# Fitting an antibody to an acidic sheet

How can a protein grip a surface covered in carboxylates? These groups are comfortable in water, and a binder that covers them must compensate for the water it displaces. That was the problem posed by our target, the bacterial spore germination immunoglobulin-like domain-containing protein from Sandaracinus amylolyticus, whose strands displayed rows of glutamate and aspartate.

The target sequence: MRGRTLLIAITCALTAAACGTTPTEMHAEGTQRVPAAKAEIDVEMEGTHRDVDVQVSDLPEPQSLGEDFSRYGVWMIPSGGAPQFVGFLRYQSDIEYGELETRAPLDPVEIVVTAERGEIGTEPSDVVVLRRRID

The starting antibody Fv: VH: EVKLLESGPGLVAPSESLSITCTISGFSLTDFGVSWIRQPPGKGLEWLGVIWPDGNTYFNSLFKSRLSITRDNSKSQVFLEMDSLQTDDTAMYYCAKIGLGLVMDYWGQGTSVTVSS VL: EIVMTQSPKFMSTSIGDRVNITCKATQNREIRRTWYQQKPGQSPQALIFLTKHRATGVPARFTGSGSGTDFTLTINNVKSEDLADYFCLQASKRPSTFGSGTKLEIK

All structures and binding changes here were predicted by computation, not observed in an experiment. HC and LC mark the binder's heavy and light chains, each numbered sequentially. A script applied each set of replacements to the best design so far, which we will call the baseline.

## 1. HC N56D/L100I

With HC N56D/L100I in place, the binder was predicted to outperform the starting design. In CDR-H3, isoleucine kept leucine's packing against target R90, Q92, Y97 and E99, while HC D56 gave up a hydrogen bond to target R103.

The pose also shifted: HC Y58 lost its hydrogen bond to target D51, but CDR-L1 gained backbone hydrogen bonds to target H27 and E40. That resettling may explain the gain. This mutant became the baseline.

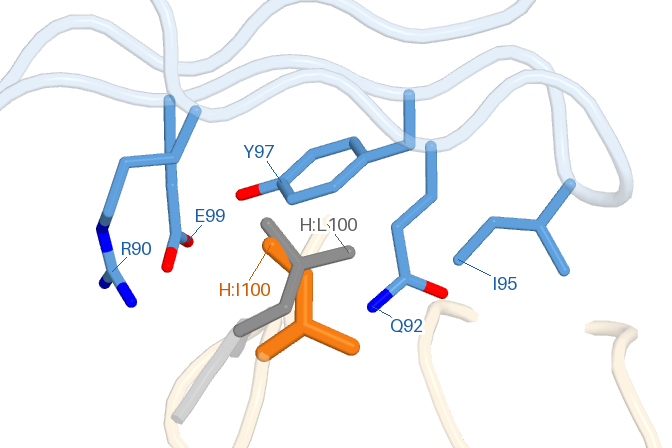
HC L100I, with the old side chain gray, the new one orange, and target R90, Q92, Y97 and E99 blue. Throughout, dashed lines are the polar contacts of just the one model drawn; some don't hold up in repeat predictions, and the text doesn't count them.

## 2. LC L50R/S92H

Modelled engagement by the LC L50R/S92H mutant waned sharply, and no reliable pose emerged. LC L50 had rested against target Y97, and LC S92 had hydrogen-bonded to target E40 and Q55. Arginine might seem natural for an acidic target, but here it replaced a nonpolar contact with an aromatic ring, possibly a poor trade.

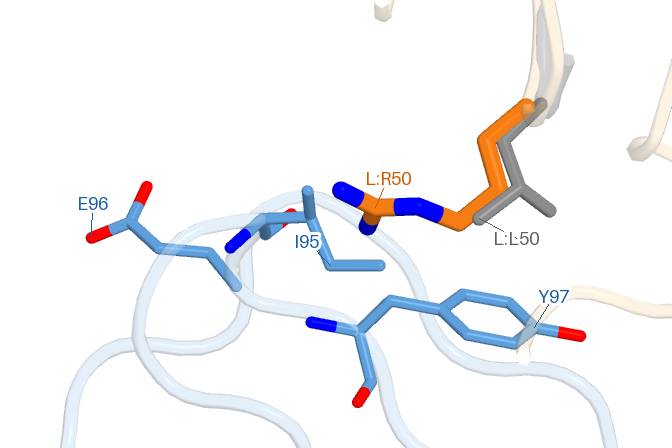
LC L50R, overlaid on the baseline pose near target I95, E96 and Y97.

## 3. HC G101D and LC K93D

Carrying HC G101D and LC K93D, the binder was expected to associate far less readily than the baseline. It could not be placed with confidence. The glycine backbone had hydrogen-bonded to target E99, and the lysine to target T24. The added carboxylates were plausibly repelled by this acidic face.

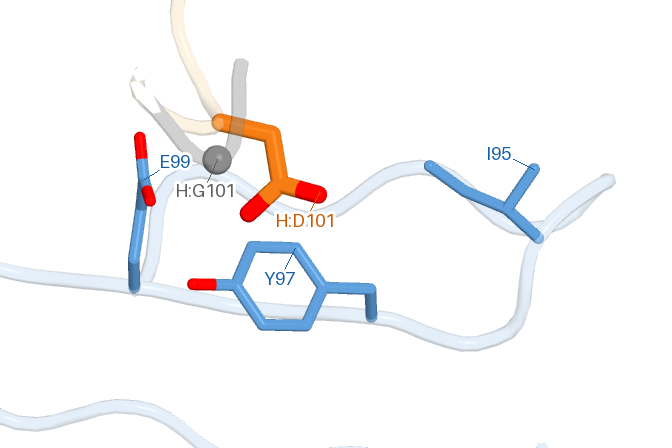
HC G101D, overlaid on the baseline pose near target I95, Y97 and E99.

## 4. HC W52L and LC R29H/S92G

Predicted affinity was roughly maintained with HC W52L and LC R29H/S92G. Histidine exchanged arginine's salt bridges to target E25 and D42 for a hydrogen bond to E40. Glycine shed serine's hydrogen bonds, and HC position 52 stayed peripheral. Meanwhile LC R94 left target E44, E46 and D51 for E101, perhaps offsetting the losses. The baseline stood.

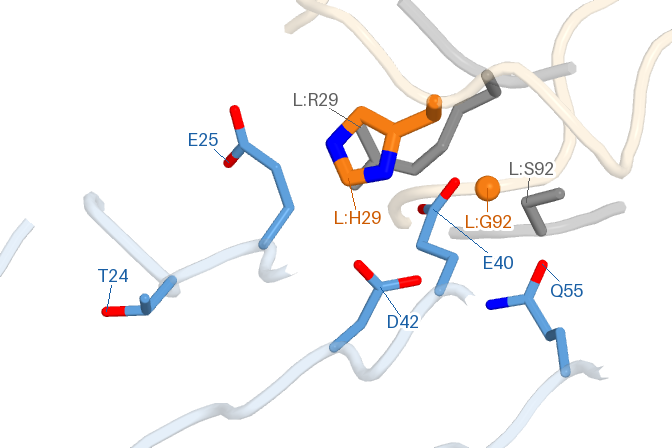
LC R29H/S92G with target E25, E40, D42 and Q55.

## 5. HC Y58D and LC I31T/L50D

In computed binding, HC Y58D with LC I31T/L50D was a large step backward, leaving no trustworthy pose. HC Y58 had only grazed target E44, but LC I31 had nestled among target A39, E40, Q55, S57 and Y97. Less nonpolar cover for Y97 and more negative charge could both have hurt.

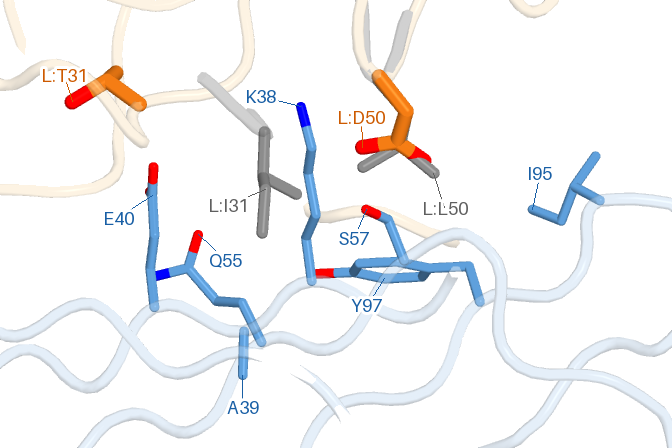
LC I31T/L50D, overlaid on the baseline pose near target E40, Q55, I95 and Y97.

## 6. LC I31V/S92P/K93I

With LC I31V/S92P/K93I, the binder was predicted to fall far short of the baseline. Its position was uncertain, so we can reason only from the old contacts. Valine shortened a well-packed side chain, proline removed the hydroxyl and backbone NH near target E40 and Q55, and isoleucine could not supply lysine's hydrogen bond to target T24.

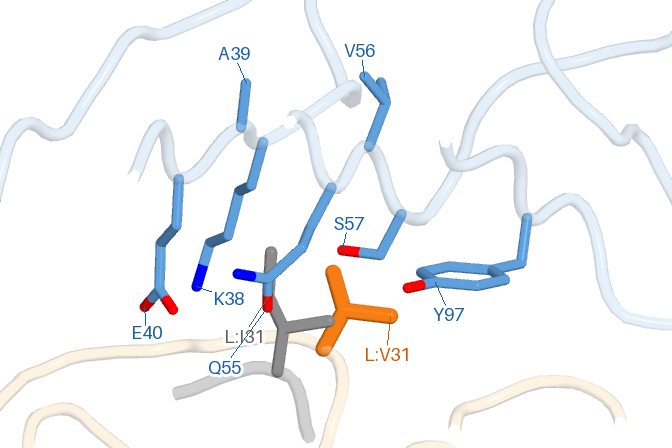
LC I31V, overlaid on the baseline pose near target A39, E40, Q55, S57 and Y97.

## 7. HC F32H/G99A/L102R

Predicted engagement intensified with HC F32H/G99A/L102R. Where HC L102 had merely brushed target E99, arginine formed salt bridges with target D53 and E101. Its long, positively charged side chain suited these neighbouring carboxylates. The other two positions made no lasting contact before or after, making arginine the likeliest contributor, although it was never tested alone. All three replacements entered the baseline.

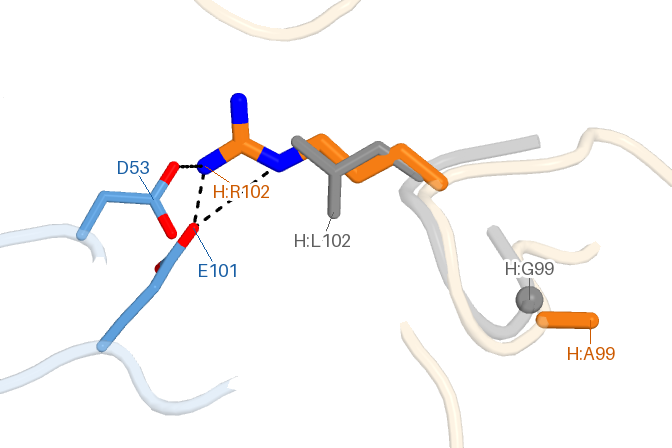
HC G99A/L102R with target D53 and E101.

## 8. LC R29Y/S92T

The LC R29Y/S92T mutant was modelled as associating less readily than the new baseline. Tyrosine still lay against target E25 but lost arginine's salt bridges to E25 and D42. Threonine, despite its hydroxyl, did not keep serine's hydrogen bond to target Q55, and LC I31 slipped off target E40. Either replacement could have been responsible.

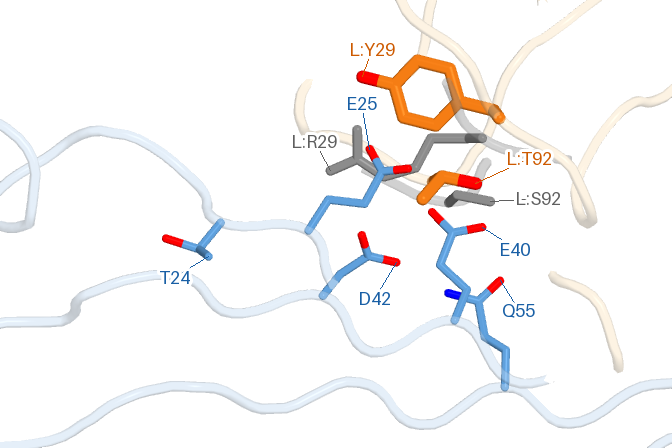
LC R29Y/S92T with target E25, E40, D42 and Q55.

## 9. LC I31T/R94Y

The computed affinity of LC I31T/R94Y held about level. Tyrosine forfeited the salt bridges to target E44, E46 and D51, and the pose shifted, breaking hydrogen bonds to target Q55, Y97 and E99. Threonine may have compensated by hydrogen-bonding to target E40 through both side chain and backbone. Neither replacement was kept.

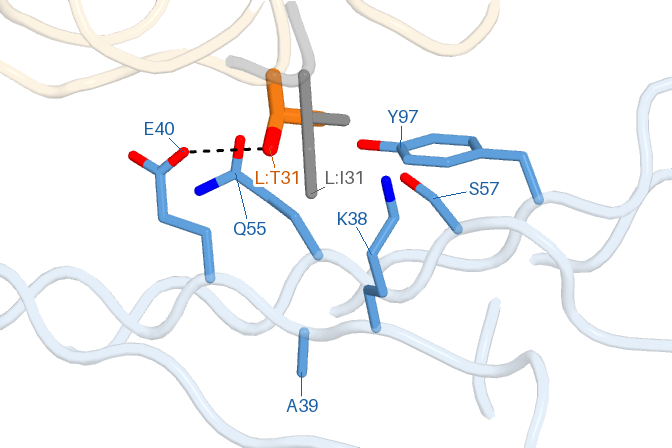
LC I31T with target E40, Q55 and Y97.

## 10. HC G101S and LC H53K/S92L

For predicted binding, HC G101S with LC H53K/S92L was a major setback. Yet the contacts looked reasonable: serine hydrogen-bonded to target E99, lysine traded packing on target I95 for a salt bridge to D94, and leucine lay against target Q55. They belonged to a different pose, however, and did not themselves explain the loss.

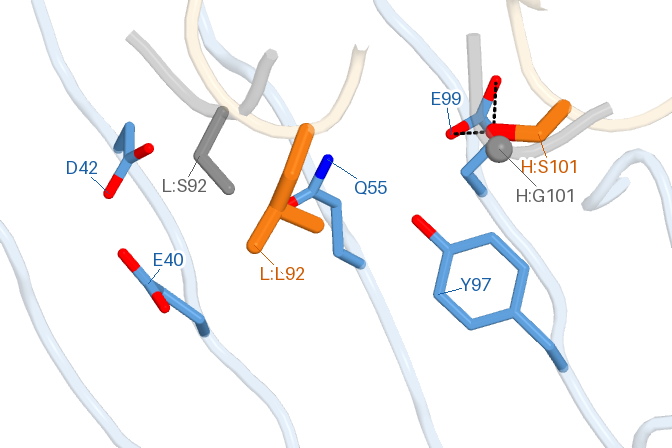
HC G101S and LC S92L with target E40, Q55, Y97 and E99.

## 11. HC I100F and LC S92L

With HC I100F and LC S92L, the modelled binder greatly underperformed the baseline and found no dependable pose. The isoleucine had fitted against target Q92, Y97 and E99, and the serine had hydrogen-bonded to target Q55. Both replacements added bulk, so crowding was a possible cause.

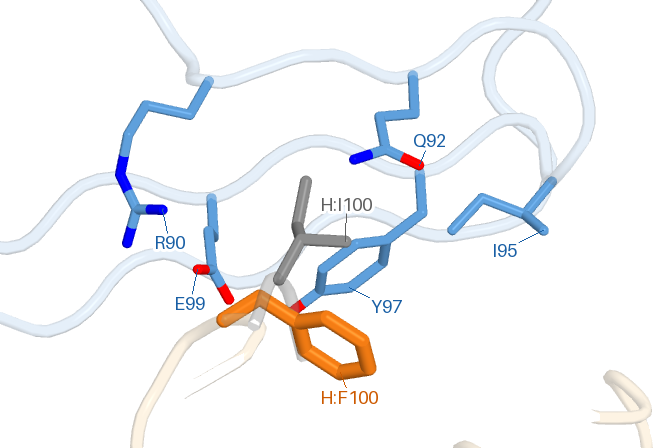
HC I100F, overlaid on the baseline pose near target Q92, Y97 and E99.

## 12. HC R102K and LC N28L/F49L

Predicted engagement persisted essentially unchanged with HC R102K and LC N28L/F49L. In a shifted pose, lysine bridged target D53 and E99 rather than D53 and E101, suggesting that either cation could serve. Neither leucine made steady contact, so LC F49's packing on target I95 disappeared. HC W52 gained contacts with target R90 and E101, while HC G101 lost its bond to E99. The baseline was retained.

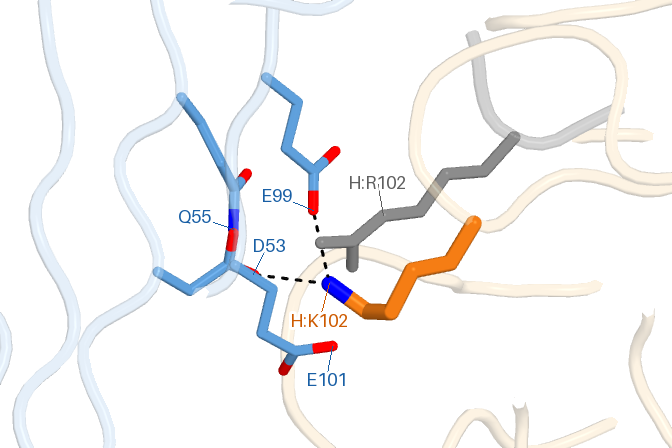
HC R102K near target D53, E99 and E101, with the old binder overlaid on the new pose.

## 13. HC G101Y/R102S and LC L50N

The mutant combining HC G101Y/R102S with LC L50N was expected to associate much less readily, and no convincing pose appeared. Tyrosine put a ring where glycine had approached target E99, serine removed the charge facing target D53 and E101, and asparagine made a partner of target Y97 polar. Any of these might have been costly.

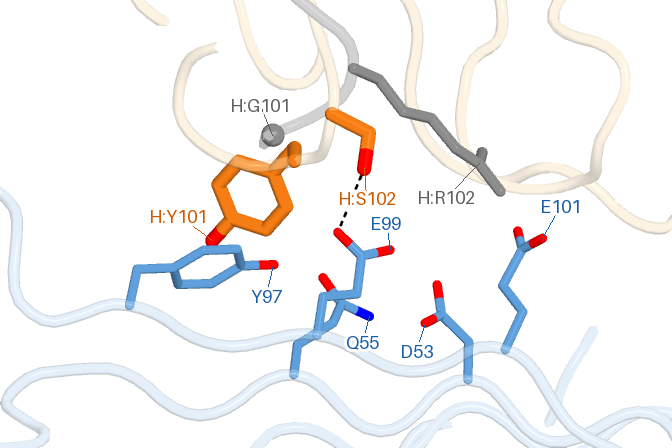
HC G101Y/R102S with target D53, Y97, E99 and E101.

## 14. LC H53F/S92G

Predicted affinity was about the same with LC H53F/S92G. Phenylalanine leaned on target I95 as histidine had. Glycine lost the hydrogen bond to target Q55, and some CDR-L1 contacts loosened, suggesting that small size mattered more at LC position 92 than that bond. The baseline did not change.

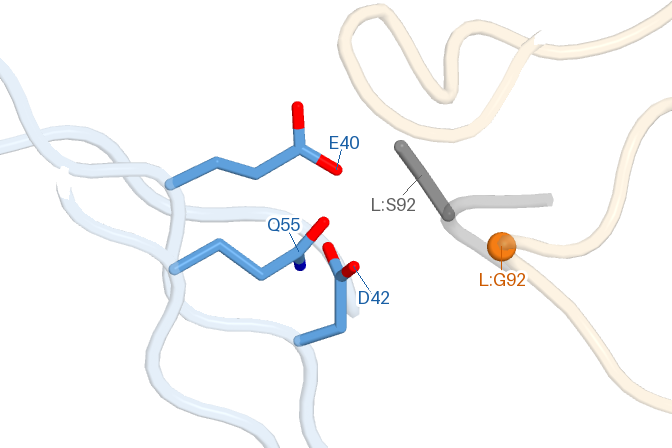
LC S92G with target E40, D42 and Q55.

## What the target asked of a binder

The best design came from mutant 7, carrying HC F32H/N56D/G99A/L100I/L102R and the original LC. It was predicted to bind far better than the start, with a confidently modelled interface.

Its sequence: VH: EVKLLESGPGLVAPSESLSITCTISGFSLTDHGVSWIRQPPGKGLEWLGVIWPDGDTYFNSLFKSRLSITRDNSKSQVFLEMDSLQTDDTAMYYCAKIAIGRVMDYWGQGTSVTVSS VL: EIVMTQSPKFMSTSIGDRVNITCKATQNREIRRTWYQQKPGQSPQALIFLTKHRATGVPARFTGSGSGTDFTLTINNVKSEDLADYFCLQASKRPSTFGSGTKLEIK

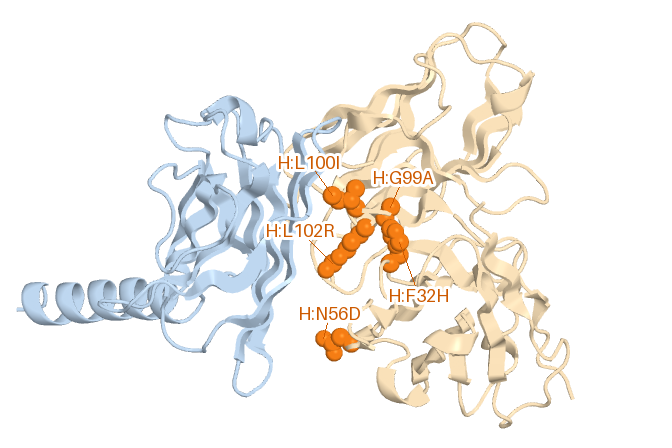
The final complex, with the target pale blue, the binder pale orange, and side chains differing from the start as orange spheres.

The predictions favored positive charge placed directly opposite carboxylates: arginine or lysine at HC 102 near target D53, supported by LC R32 at target D53 and E99, LC R29 at E25 and D42, and LC K52 at D58. LC R94 also formed salt bridges, though both it and LC R29 could be replaced when other contacts formed. Packing came from HC I100, LC I31 and LC L50 around target Y97, with the rings of LC F49 and H53 on target I95.

They also favored glycine at HC 101, leucine at LC 50, and serine or glycine at LC 92. Because replacements always came in groups, these preferences remain inferences. The changes to avoid appeared to be new carboxylates facing the acidic strands, polar residues at LC 50, and extra bulk at HC 100, HC 101 or LC 92.